A phenylalanine on a helix is the landmark of this site, with a histidine nearby and a charged helix and polar loop alongside. The target is a putative Se/S carrier protein-like domain-containing protein from Bacillota, possibly just one domain of it, and the binder is a nanobody. All structures and outcomes here are computed, and none has been confirmed by experiment.

Target sequence: MPLTDFFVLAFDSTHHAIQAEKFLKEAGLKIEVLPTPRDITASCGLSIKFHMDHIEKVKEVIDVSQPTVKLYRGLRLERKTIYLEEEL

Starting nanobody: QVQLVESGGGLVQVGGSLRLSCVVSGSLGLFSRMGWYRQAPGKRREMVADIDFDGDPEYAGSVKGRFTISRDNAKKTSYLQMNNVKPEDTGVYYCRLKLRRDYWGQGTQVTVSS

Predicted complex (target, then binder):
Amino acid sequence: MPLTDFFVLAFDSTHHAIQAEKFLKEAGLKIEVLPTPRDITASCGLSIKFHMDHIEKVKEVIDVSQPTVKLYRGLRLERKTIYLEEEL
Amino acid sequence: QVQLVESGGGLVQVGGSLRLSCVVSGSLGLFSRMGWYRQAPGKRREMVADIDFDGDPEYAGSVKGRFTISRDNAKKTSYLQMNNVKPEDTGVYYCRLKLRRDYWGQGTQVTVSS
């Protein structure tokens, strides 16, 4: 099966996505800002990708349990990536 | 690593006003909640006011209309404006930061005198 090696945060607004970028960068985390994948239902078109090894530190910096943010695992399946929402 | 420092407590006359401040050192955290709790001698610690990251407040019924909570995320500070204070407002006031964990300040004494 595909090896999961990253997560994506999707936000309810561009404002929250921008704030998340700032908080994660201030914490020294390597992140990538990307257009929200088409397969993710979100209110804004900006998302944040980070390696799965950083999930615990991300949770220390962002309360991912809030309805303002959704956490997804990226899974490479055959020739595409699918996104599975993580329940917290 | 995360520390909360309250200030602004003291003696205030019935009907008077007092403003409490709580400064966070370390990470404030995105989507964190900040709050104020109080404890009178012989009573349980109770919620006074709470505010989410975007500034939407909640209040205990006993203080609604008299107290106002606010936060300044740039200064990592929450404020509790206490107006028209009553003797029952006397107690130790604790600042709370809720992210993944709860963080608490050491408390500041408020004493309402007649």
């Amino acid at each position: 099966m595909p090896l999961t090696d990253f997560f994506v945060l999707a936000f309810d607004s561009t404002h929250h996505a921008i704030q998340a970028e700032k908080f994660l960068k201030e914490a020294g985390l390597k992140i990538e800002v990307l257009p929200t994948p088409r397969d993710i239902t979100a209110s804004c078109g900006l998302s944040i990708k980070f390696h799965m090894d950083h999930i615990e530190k991300v949770k220390e910096v962002i309360d991912v349990s809030q309805p303002t943010v959704k956490l997804y695992r990226g899974l490479r399946l055959e020739r595409k990536t699918i996104y599975l929402e993580e329940e917290l | 690593q995360v520390q909360l420092v309250e200030s602004g407590g003291g003696l205030v006359q019935v009907g008077g006003s007092l403003r409490l401040s709580c400064v966070v050192s370390g990470s404030l955290g995105l989507f964190s909640r900040m709050g104020w709790y109080r404890q009178a001698p012989g009573k349980r610690r109770e919620m006074v006011a709470d505010i989410d990251f975007d500034g939407d407040p909640e209040y205990a019924g006993s203080v609604k209309g008299r107290f106002t909570i606010s936060r300044d995320n740039a200064k990592k500070t929450s404020y509790l404006q206490m107006n028209n204070v009553k003797p029952e407002d006397t107690g130790v006031y604790y600042c709370r930061l809720k992210l993944r964990r709860d963080y608490w300040g050491q408390g500041t004494q408020v004493t309402v005198s007649s």

Numbering runs sequentially along each chain, with no antibody scheme. The nanobody meets the target through Leu30 and Phe31 in CDR1, Phe53 and Asp54 in CDR2, and Leu99 and Arg100 in CDR3. Every swap is in the nanobody, and each mutant is compared with the parent sequence, meaning the best design so far.

Leu99Met makes the modelled interaction weaker. Leucine lies against target Val61 and Asp63, whereas methionine keeps only Asp63. The binder's Arg33 picks up target Gln66, but that apparently does not make up for losing a hydrophobic neighbour.

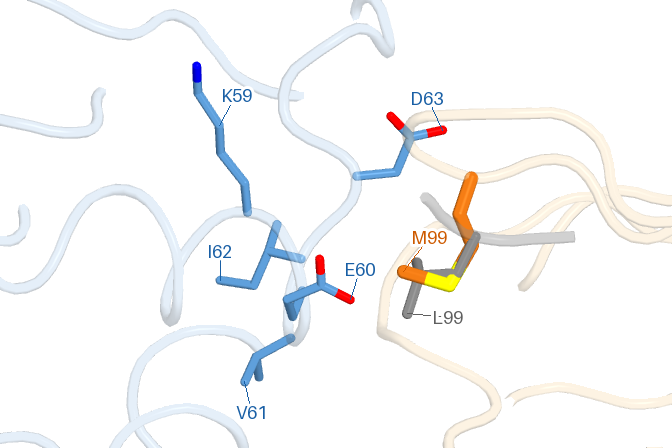
Leu99Met beside target Val61 and Asp63, with the old side chain in gray, the new one in orange and target residues in blue. Only one of the repeated predictions is pictured each time, with dashes for its possible hydrogen bonds; some don't hold up in repeat predictions, and the text doesn't count them.

Asp54Leu is predicted to be deleterious. Aspartate hydrogen bonds to target His16, which a leucine side chain cannot do, and leucine finds no lasting contact instead. The binder's Phe31 also loses touch with target Phe11, so the cost may extend into CDR1.

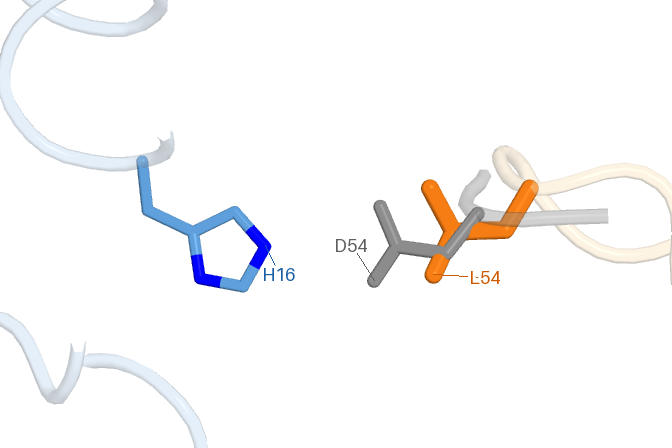
Asp54Leu next to target His16.

Leu30Val is a far poorer predicted binder. Leucine nestles among target Gln19, Ala20, Phe23 and Ile62, while its backbone hydrogen bonds to the backbone of target Val61 and Asp63. With valine, the nanobody can no longer be placed reliably. A shorter side chain that branches next to the backbone may spoil both the packing and the pairing.

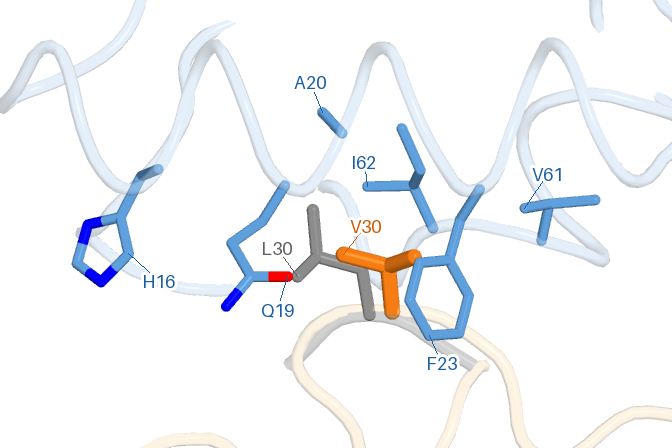
Leu30Val among target Gln19, Ala20, Phe23 and Ile62.

With Leu30Ile, the modelled interaction again gets much weaker, and the binding geometry is uncertain. Isoleucine matches leucine in size and is just as greasy, but it branches early like valine. That suggests the space between target Phe23 and Ile62 selects for shape as well as hydrophobicity.

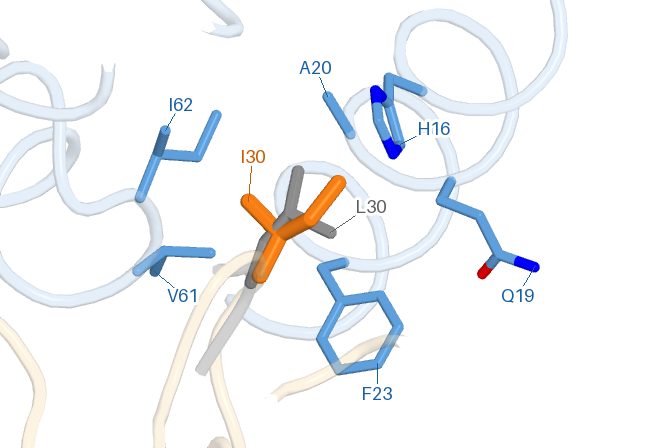
Leu30Ile with target Ala20, Phe23, Val61 and Ile62.

Gly29Arg is predicted to be strongly deleterious. This CDR1 glycine only grazes target Phe23 and Val61, and the mutant has no dependable placement. There may be no room for arginine, or the loop may need glycine's backbone freedom to present Leu30 and Phe31.

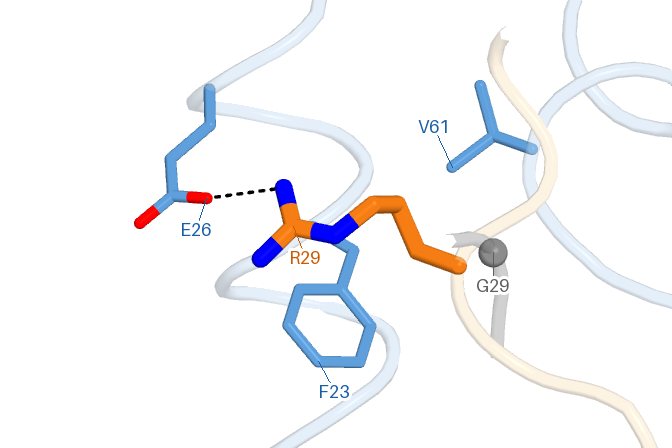
Gly29Arg near target Phe23, Glu26 and Val61.

Gly29Phe + Phe31Tyr + Phe53Pro gives a much poorer predicted binder, with no trustworthy complex. In the parent sequence, Phe31 sits among target Phe11, His16, Ile62, Asp63, Gln66, Thr68 and Val69, and Phe53 rests on target Phe23. The swaps add bulk at 29, a hydroxyl in tight surroundings at 31 and a backbone constraint at 53. Any of them could be responsible.

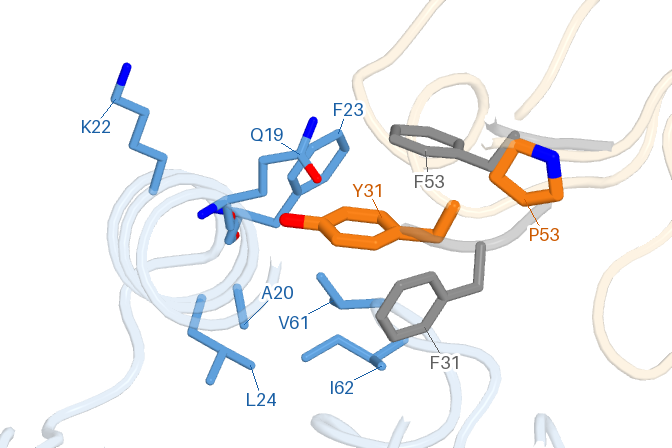
Phe31Tyr and Phe53Pro laid onto the parent's pose, with target Gln19, Phe23 and Ile62.

Phe31Ile + Phe53Val + Arg100His weakens the modelled interaction sharply and leaves the docking unresolved. Both aromatic rings give way to smaller aliphatic groups. The binder also loses Arg100, which forms salt bridges with target Glu56 and Glu60 and lies along target Lys59 despite their like charges. Histidine is shorter and mostly neutral, so it is an unlikely substitute, though the effects cannot be separated.

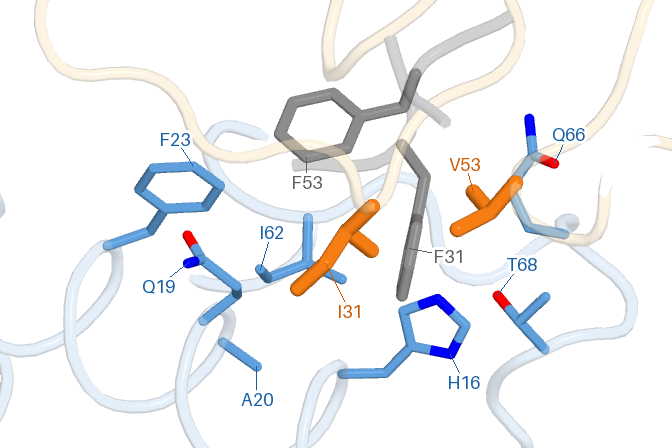
Phe31Ile and Phe53Val with target His16, Phe23, Ile62 and Thr68.

For Gly29Ala + Phe53Asp + Asp54Ser, the prediction is strongly deleterious, and no clear binding mode emerges. Alanine restricts the CDR1 backbone, aspartate puts a charge where a ring met target Phe23, and serine may be too short to reach target His16. Each is a plausible cause.

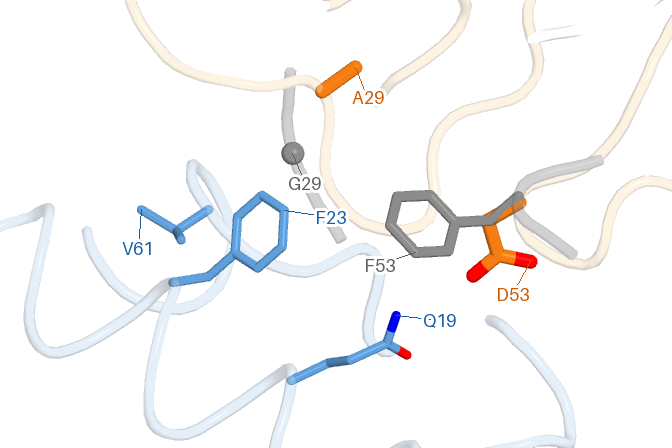
Gly29Ala and Phe53Asp superposed on the parent's pose, near target Gln19, Phe23 and Val61.

Leu99Pro on its own makes a far poorer predicted binder. Leucine's contacts with target Val61 and Asp63 give way to an uncertain arrangement of the whole complex. Proline locks the backbone and removes its NH, which could distort CDR3 right next to Arg100.

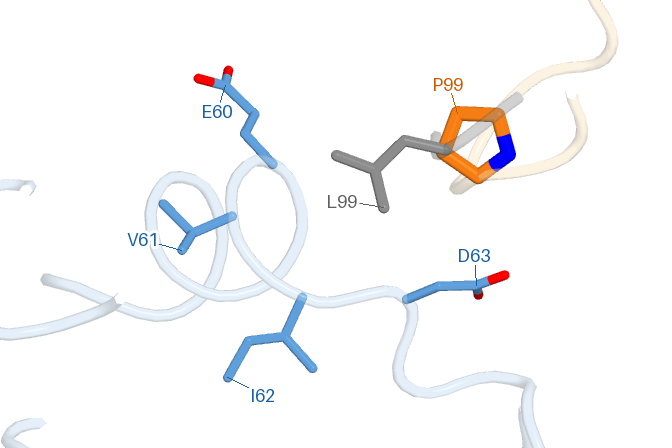
Leu99Pro beside target Glu60, Val61 and Asp63.

The modelled interaction gets much weaker with Phe31Asn, and the nanobody has no convincing position. A small polar amide replaces the ring that contacts target Phe11, Ile62 and Val69. As a single swap, it shows that Phe31 matters, probably by filling this partly hydrophobic pocket.

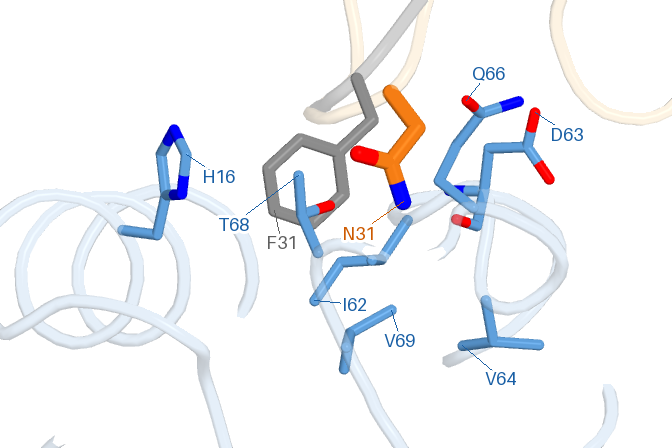
Phe31Asn overlaid on the parent's pose, among target His16, Ile62, Thr68 and Val69.

Gly29Asp + Leu30Tyr + Phe53Trp is predicted to be highly deleterious, with no reliable structure to inspect. All three side chains grow around target Phe23, and tyrosine must fit where even isoleucine is poorly tolerated. The CDR1 swaps could account for the drop, so this says little about tryptophan at 53.

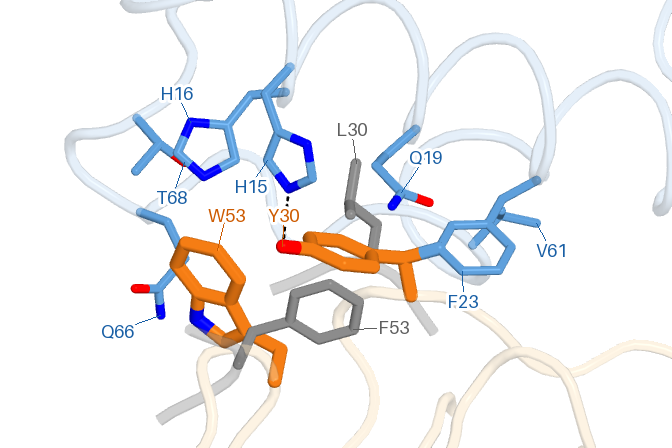
Leu30Tyr and Phe53Trp with target His16, Gln19, Phe23 and Val61.

Phe31Leu + Asp54Val + Arg100Asn is a much poorer predicted binder whose orientation stays in doubt. It gives up the ring in the pocket, the hydrogen bond to target His16 and the charge facing target Glu56 and Glu60. With all three CDRs changed, no single swap can take the blame.

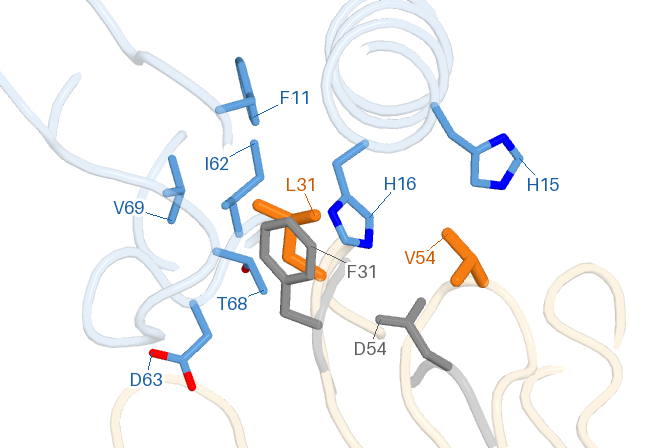
Phe31Leu and Asp54Val near target Phe11, His16, Ile62 and Val69.

Under Leu30Phe + Asp54Pro + Leu99Tyr, the modelled interaction gets far weaker and no credible complex forms. Phenylalanine may crowd leucine's place beside target Phe23, proline cannot offer aspartate's side-chain bond to target His16, and tyrosine adds bulk near target Val61. Their shares are unknown.

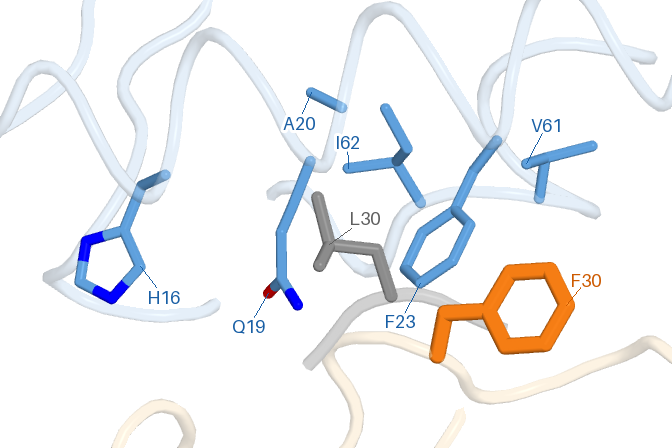
Leu30Phe among target Gln19, Ala20, Phe23 and Ile62.

Leu99Tyr alone is predicted to be deleterious, though less severely. Where leucine touches target Val61 and Asp63, tyrosine hydrogen bonds to the backbone of target Glu60 and Val61 and lies against Glu60, Ile62 and Asp63. Next door, the binder's Arg100 gains a backbone hydrogen bond to target Asp63 and moves away from target Lys59, but loses its salt bridge with Glu60. The new contacts may not be worth that ion pair.

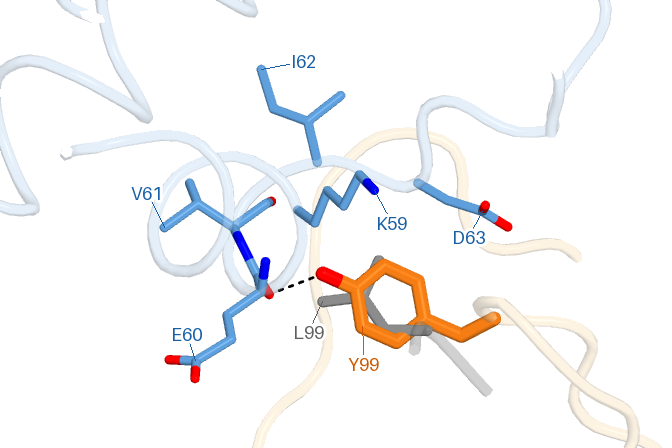
Leu99Tyr with target Glu60, Val61, Ile62 and Asp63.

Phe53Trp alone makes the modelled interaction stronger. Tryptophan keeps the contact with target Phe23 and adds a hydrogen bond to target Gln19, presumably through its ring NH, which phenylalanine lacks. An aromatic that can donate a hydrogen bond seems to suit this mixed patch. Elsewhere, the binder's Arg33 meets target Gln66 and its Lys98 forms a salt bridge with target Asp63. This mutant becomes the parent sequence.

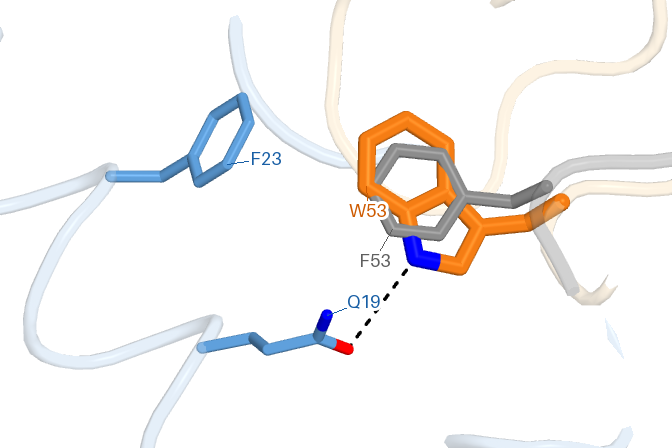
Phe53Trp next to target Gln19 and Phe23.

Phe31Glu + Arg33Asp + Asp54Lys yields a far poorer predicted binder that cannot be positioned with confidence. Glutamate puts a charge into the pocket by target Phe11, Ile62 and Val69. The other swaps reverse the charges that meet target Gln66 and His16. Burying an acid is a likely problem, but it is not isolated here.

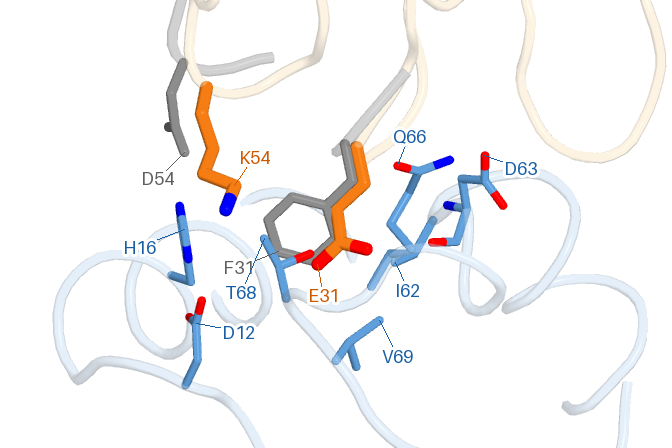
Phe31Glu and Asp54Lys laid onto the parent's pose, with target His16, Ile62, Asp63 and Val69.

Asp52Asn + Leu99Arg + Asp102Ser is predicted to be beneficial. Leu99, which in this parent lies against target Ile62 and Asp63, becomes an arginine that hydrogen bonds to the backbone of target Glu60. Positions 52 in CDR2 and 102 in CDR3 make no consistent target contact before or after. Each swap makes the binder more positive, which may suit a site carrying Glu56, Glu60 and Asp63, but none can be credited individually. All three are carried into the new parent sequence.

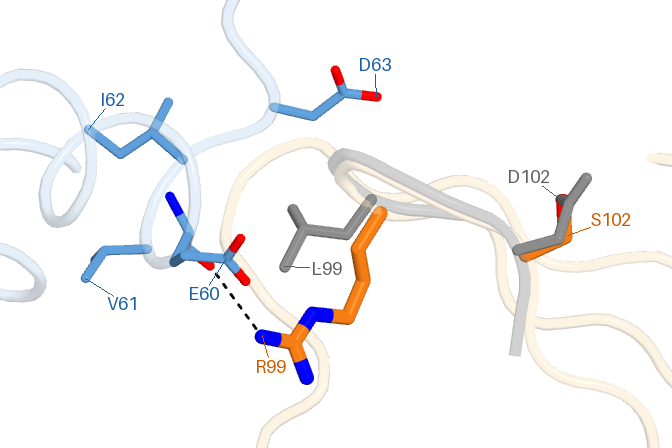
Leu99Arg and Asp102Ser near target Glu60, Val61, Ile62 and Asp63.

With Trp53Phe + Arg99Leu + Ser102Asp, the modelled interaction gets weaker. Phenylalanine still touches target Phe23 but loses the bond to Gln19. Leucine returns to target Val61 and Asp63 in place of arginine's bond to Glu60, and position 102 still has no stable partner. The binder's Arg33 also lets go of target Gln66, and its Lys98 loses both the Asp63 salt bridge and a hydrogen bond to target Ser65. Only Asp52Asn separates this mutant from the starting nanobody, so that swap alone does not reproduce the gains.

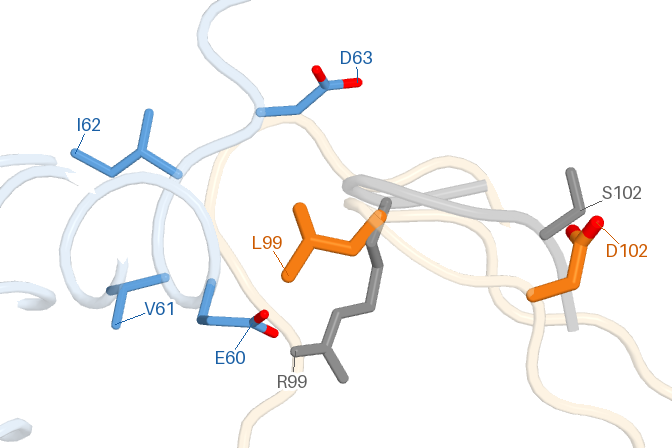
Arg99Leu and Ser102Asp near target Glu60, Val61, Ile62 and Asp63.

The best design overall is therefore Asp52Asn + Phe53Trp + Leu99Arg + Asp102Ser. It is a far better predicted binder than the start, and its interface is modelled with confidence.

Final sequence: QVQLVESGGGLVQVGGSLRLSCVVSGSLGLFSRMGWYRQAPGKRREMVADINWDGDPEYAGSVKGRFTISRDNAKKTSYLQMNNVKPEDTGVYYCRLKRRRSYWGQGTQVTVSS

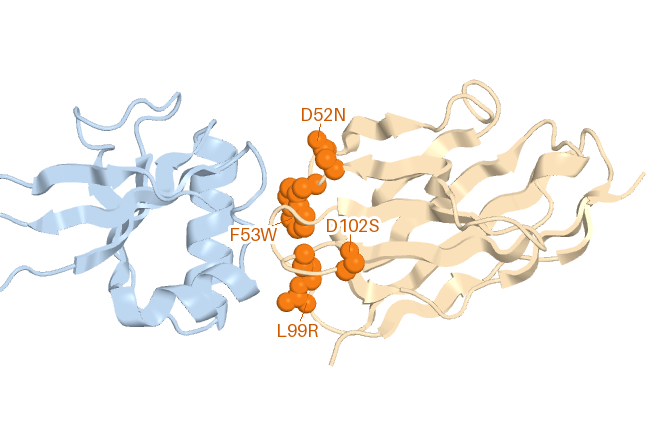
The whole final complex, with the target in pale blue, the binder in pale orange and side chains that differ from the start as orange spheres.

For this target, the predictions favor a hydrophobic CDR1 anchor with polar contacts around it. Leucine at 30 fits beside target Phe23 and Ile62 while pairing its backbone with Val61 and Asp63, and phenylalanine at 31 fills the pocket by target Phe11 and Val69. Glycine at 29 is best kept. In CDR2, they favor tryptophan at 53 for target Phe23 and Gln19, and aspartate at 54 for target His16. In CDR3, the preferred design sets Lys98, Arg99 and Arg100 against the target's acidic helix and loop, although Arg99 is supported only together with Asn52 and Ser102.

The predictions argue against valine or isoleucine at 30, arginine at 29, a small polar residue at 31, leucine at 54, and proline, methionine or tyrosine at 99. They also advise caution with any new contact that costs an existing salt bridge.